# Reshaping a minibinder against a RepB replication initiator

A tryptophan, with a tyrosine and a phenylalanine on the same helix, marked one side of our binding site on the RepB family plasmid replication initiator protein of Moraxella catarrhalis.

Here was the target: MYELIHKWKDIEKTPEMTVFEWKAYFGLANGYPQAAEFKHRVLDPAIKQINAQEGFKLTLESRKEGRNTSHFMLKIKVLKKPNKRMMRQALINALS

And here was our 63-residue starting minibinder: MSSLIQYIMAKLVLAAIKTFYKNGKYKEALEAAKKFIEKVKKNDEENKDIYEEILKIIDKLLQ

The binder's helix 1 lay across a largely hydrophobic surface that included the target's W22, F26 and F56. Helix 2 met the target's Y25 and F26, and helix 3 followed its C-terminal helix from K84 to L95. All the structures and binding effects here were computed, and none was measured. Each mutant was built on the best design so far, the current lead, and compared with it.

## 1. A16M... position 16 and position 50

We began with A16->M + I50->D. The binder's A16, in helix 1, touched target F26, and its I50, in helix 3, rested against target K84, M87 and R88. Predicted affinity fell. Methionine added target L28 and V42, but aspartate held no steady contact and the binder shifted. Losing the isoleucine's packing was a plausible cause.

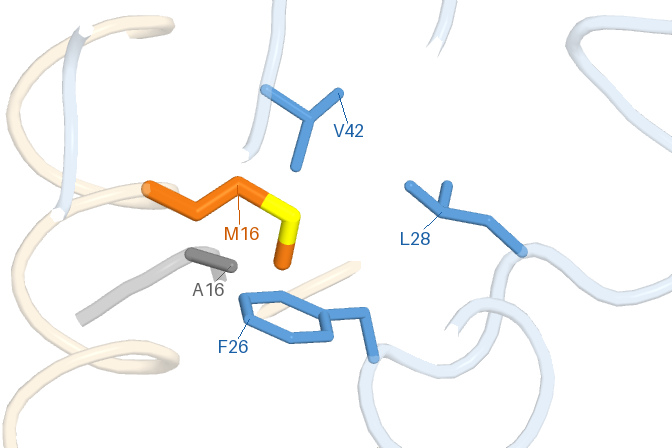
A16->M near target F26, L28 and V42, with the old side chain gray, the new one orange and target residues blue. Dashes in these pictures mark polar contacts in a single prediction; the text follows the consensus of the predictions, so the two can differ.

## 2. F20->L + I37->T

In helix 1, F20 leaned on target L28 and V42, while I37 in helix 2 had no steady target partner. This pair was predicted to be damaging. Leucine only grazed target Y32, and threonine stayed off the interface. Lost packing at position 20 may have mattered, as may a change within the binder's fold.

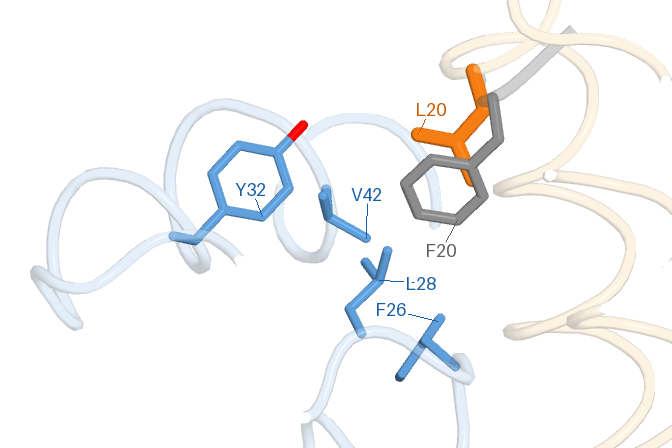
F20->L beside target F26, L28, Y32 and V42.

## 3. F20->I + I57->L

Again F20 was taken from target L28 and V42, now along with helix 3's I57, which touched target I92 and L95. Computed binding stayed level, so the starting design remained the current lead. The new isoleucine kept both partners and added target F26, while the leucine lost target L95. Apparently position 20 could manage without a ring.

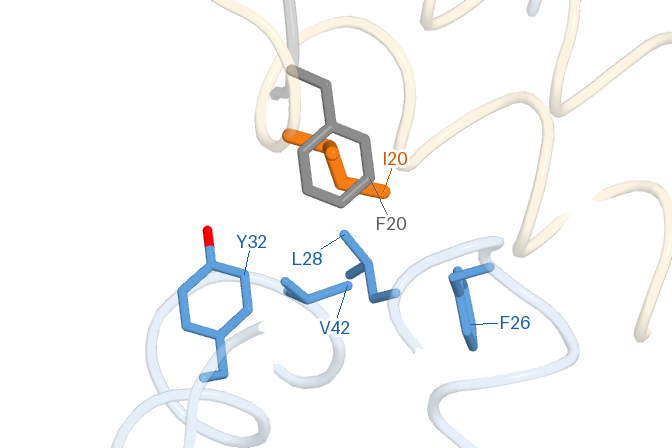
F20->I beside target F26, L28, Y32 and V42.

## 4. Y7->F + A16->I

Both sites lay in helix 1, Y7 against target F56, M87 and L91, and A16 against target F26. Predicted affinity fell sharply. Phenylalanine kept the tyrosine's partners and isoleucine added target V42 and A46, yet the binder's N-terminal end lost contacts with target E12 and I76. Perhaps the bulk at position 16 disturbed how the helix sat.

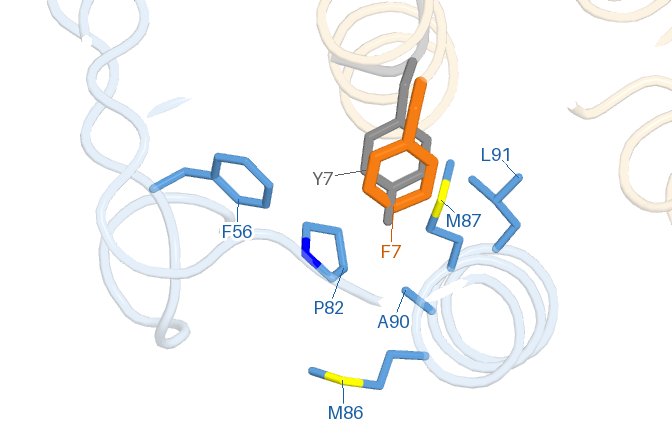
Y7->F among target F56, M87 and L91.

## 5. Y7->F + F36->T

The same substitution of Y7, facing target F56, M87 and L91, came with one at helix 2's F36, which lay on target Y25. This mutant was expected to be a stronger binder and became the current lead. Threonine still touched Y25 and also hydrogen-bonded to its backbone, while phenylalanine added target W8. Both the new bond and a less polar ring in greasy surroundings could have helped. The result also pointed to A16->I as the likelier culprit in mutant 4.

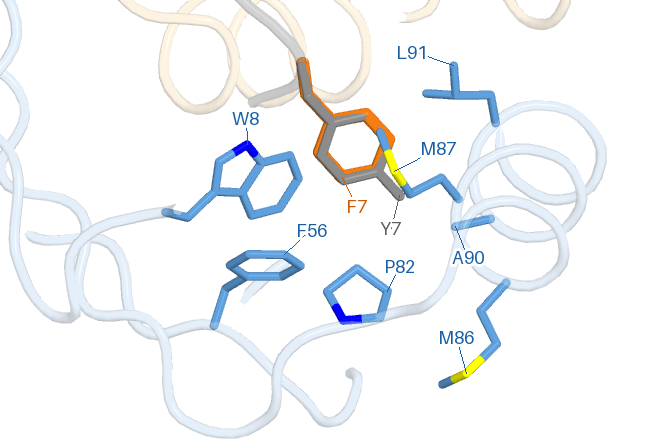
Y7->F among target W8, F56, M87 and L91.

## 6. N47->E + I57->F

The binder's loop residue N47 brushed target K84 and M87, and its I57 met target I92 and L95. Computed binding went down. Glutamate formed salt bridges with target K7 and K84, and phenylalanine kept the old partners, but binder E46 lost its backbone hydrogen bond to K84. Salt bridges exposed to water often contribute little, so these may not have covered the loss.

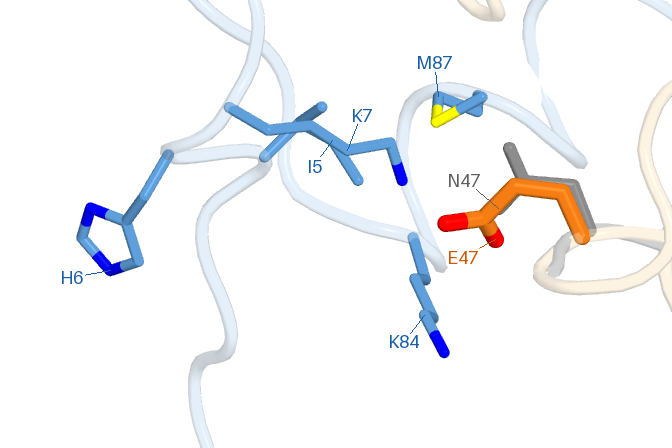
N47->E near target K7, K84 and M87.

## 7. I5->Q + A29->G

Early in helix 1, I5 touched target T14; A29 in helix 2 made no lasting target contact. Predicted affinity rose, and both substitutions entered the current lead. Glutamine stayed against T14 and hydrogen-bonded to target E12 and the backbone of K13, while glycine remained off the interface. An amide probably suited this polar strand, although its effect was not isolated.

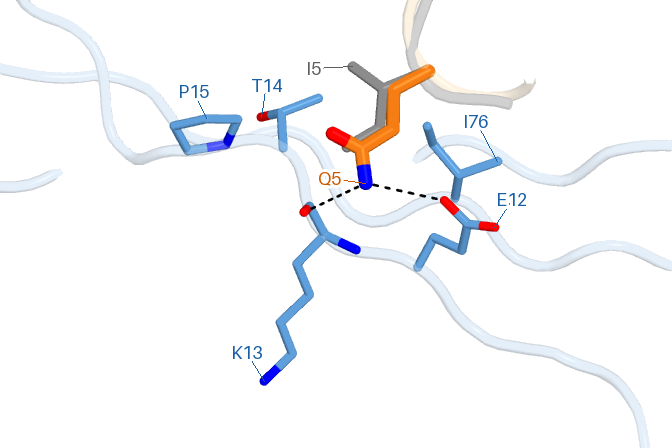
I5->Q beside target E12, K13 and T14.

## 8. T19->I + I57->R

Helix 1's T19 skimmed target R41 and P45, and binder I57 now rested on target L95 alone. The pair was predicted to be tolerated, without gain, and was not kept. Isoleucine settled on target V42 and P45. Arginine lay along target I92 and L95 but approached R88, so charge repulsion may have offset the added packing.

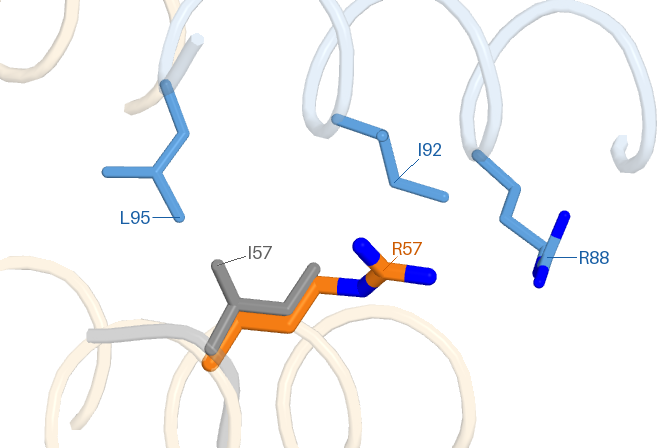
I57->R near target R88, I92 and L95.

## 9. I8->V + T19->I

In helix 1, I8 nestled against target F56, L58 and I76, while T19 hardly reached target R41 and P45. Predicted affinity held steady, and the current lead stood. Valine retained all three partners, and isoleucine again met target V42 and P45. The patch around position 8 seemed to accept a slightly smaller branched side chain.

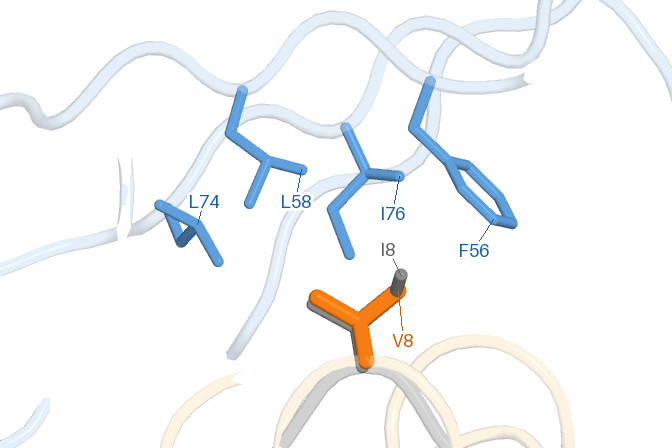
I8->V among target F56, L58, L74 and I76.

## 10. L4->M + K11->L

Also in helix 1, L4 touched target E12 and F56, while K11 lay across target I50 and L91 and hydrogen-bonded to Q53. Computed binding was essentially unchanged, and neither substitution was retained. Methionine exchanged target F56 for V78, K81 and P82. Leucine gave up the hydrogen bond but gained target F56 and A90, possibly an even trade.

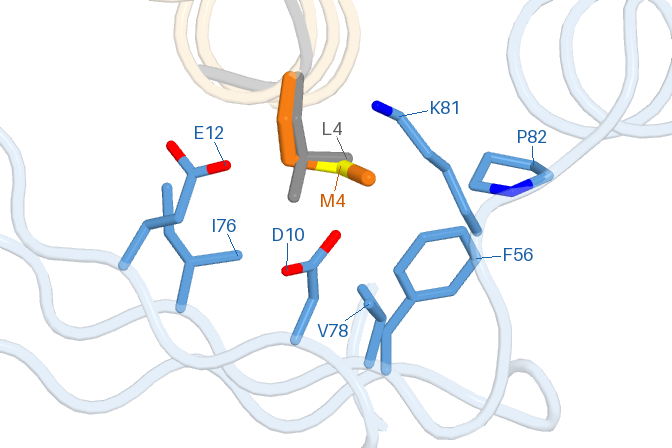
L4->M near target E12, F56, V78, K81 and P82.

## 11. T36->V + N47->L

The binder's T36 touched target Y25 and bonded to its backbone, and its N47 sat against target M87. The result was expected to be a weaker binder. Leucine added target K84, while valine kept the Y25 packing without the hydrogen bond. Because valine has nearly threonine's shape, the missing hydroxyl was a natural suspect.

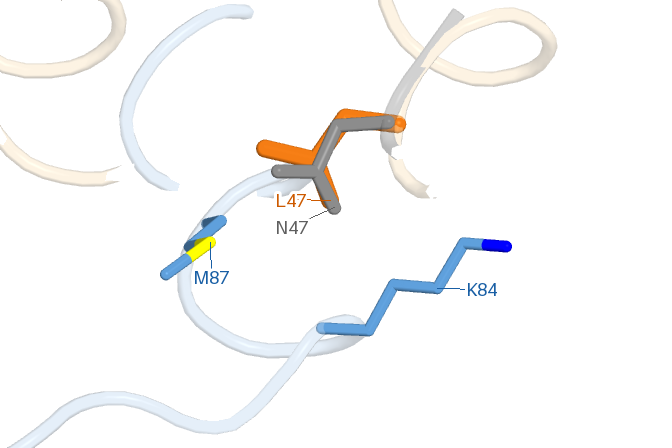
N47->L beside target K84 and M87.

## 12. K11->L + I50->V

Binder K11 contacted target I50, L91 and Q53, and the binder's own I50 contacted target K84 and R88. These substitutions were predicted to be tolerated, leaving the current lead in place. Leucine again traded the Q53 bond for hydrophobic contacts, and valine kept both partners and added target M87. Unlike the earlier aspartate, valine presumably preserved enough nonpolar surface.

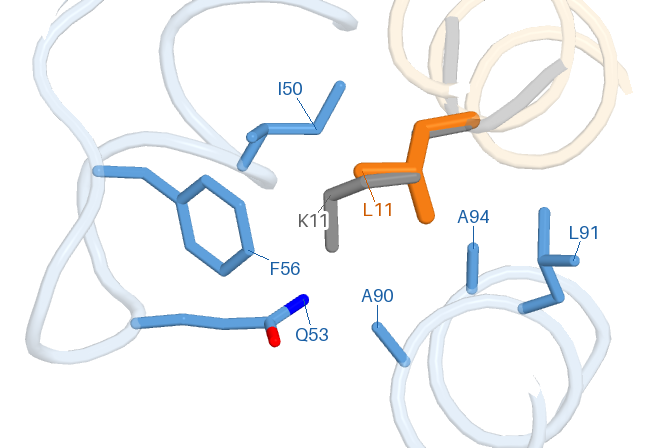
K11->L among target I50, Q53, F56, A90 and L91.

## 13. N23->Q + T36->F

Helix 1's N23 had no regular target partner, whereas binder T36 held target Y25 by packing and a backbone bond. Predicted affinity fell. Glutamine found a hydrogen bond to target Y32, but the restored phenylalanine could only lean on Y25. That again suggested a role for the threonine hydroxyl.

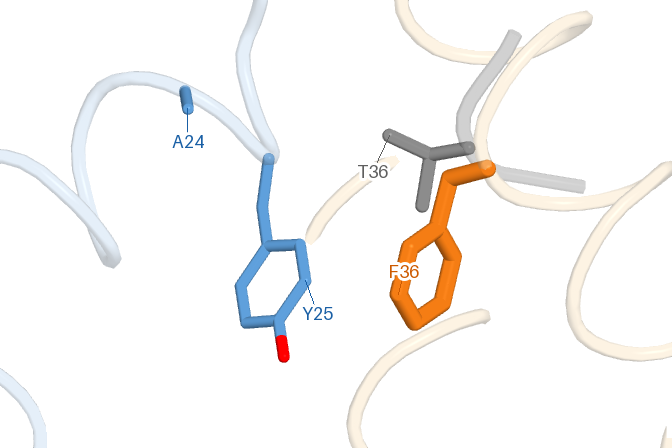
T36->F beside target A24 and Y25.

## 14. L4->K + I58->F

Binder L4 rested on target E12 and F56, and I58 in helix 3 on target L95. Computed binding went down steeply. Lysine formed a salt bridge with E12 but left F56, while phenylalanine still met L95. Methionine had also left F56 in a tolerated mutant, so these contacts did not readily explain so large a drop.

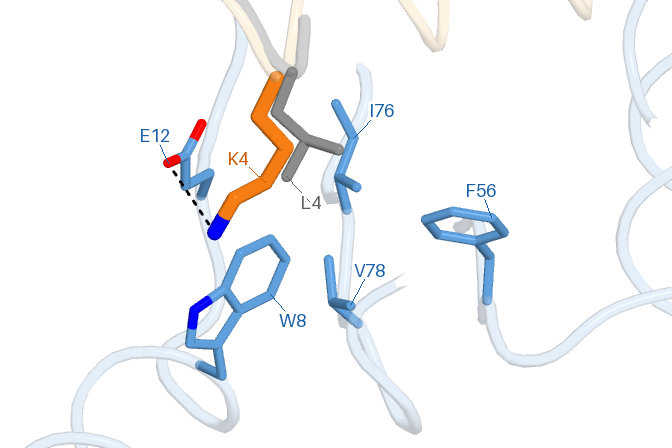
L4->K near target E12, F56 and V78.

## 15. T36->A + D49->M

Binder T36 bonded to the backbone of target Y25, and helix 3's D49 formed a salt bridge with target K84. Replacing both was predicted to be damaging. Alanine scarcely reached Y25, and methionine found no stable partner. Either lost polar interaction could have been responsible.

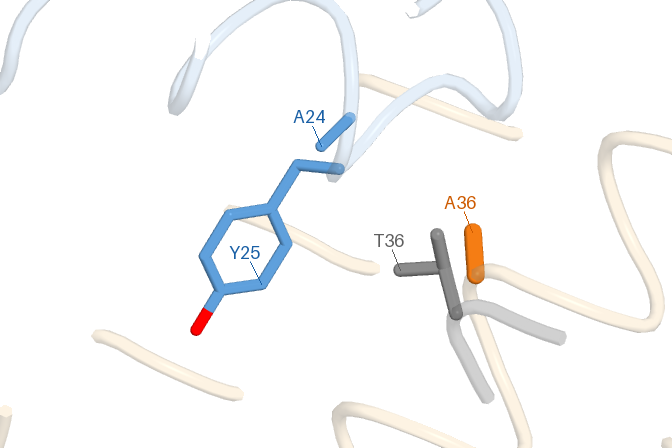
T36->A beside target A24 and Y25.

## 16. K11->G + L12->H

Midway along helix 1, K11 met target I50, L91 and Q53, and L12 sat against target A46, I47 and I50. This mutant was expected to be a much weaker binder. Glycine left only glancing contacts, and histidine brought a polar ring among target F26, L43, A46 and I47, bonding to the L43 backbone. Lost packing, a more flexible helix and buried polarity were all plausible costs.

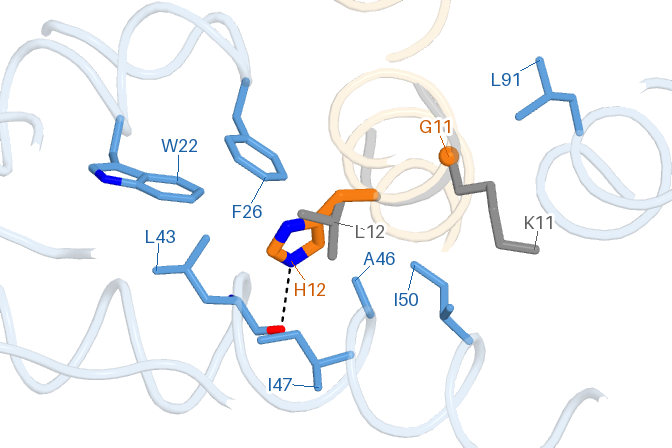
K11->G + L12->H among target F26, L43, A46, I47, I50 and L91.

## What this target wanted

The best design was mutant 7, carrying I5->Q + Y7->F + A29->G + F36->T: MSSLQQFIMAKLVLAAIKTFYKNGKYKEGLEAAKKTIEKVKKNDEENKDIYEEILKIIDKLLQ

Its predicted binding was far better than that of the start, and its interface was modelled with confidence.

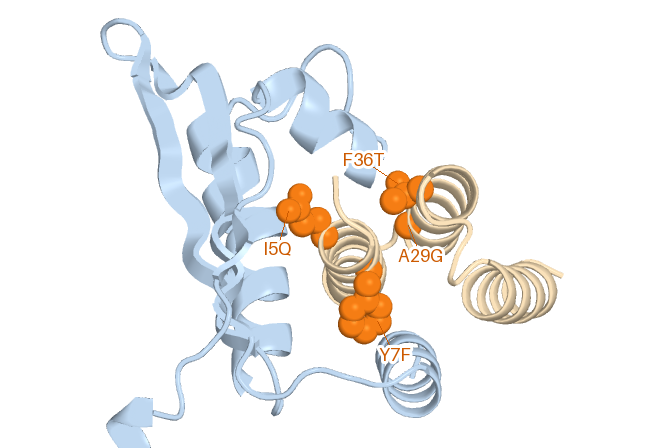
The final complex, with the target pale blue, the binder pale orange and side chains that differ from the start as orange spheres.

The predictions favored a hydrophobic face on helix 1, with binder F7, I8 and L12 covering the target surface around F56, I50 and L91. Position 11 accepted lysine or leucine, and position 20 phenylalanine or isoleucine. On helix 3, they favored aliphatic side chains at 50, 54, 57 and 58, with binder D49 and E53 pairing with target K84 and R88. At the edges, they favored side chains that hydrogen-bonded to the target backbone: glutamine at 5 and threonine at 36, where every replacement came with lower predicted affinity.

Because substitutions came in pairs, the warnings were less certain. The predictions argued against bulk at binder position 16, leucine at 20, aspartate at 50, lysine at 4 combined with phenylalanine at 58, and glycine at 11 combined with histidine at 12.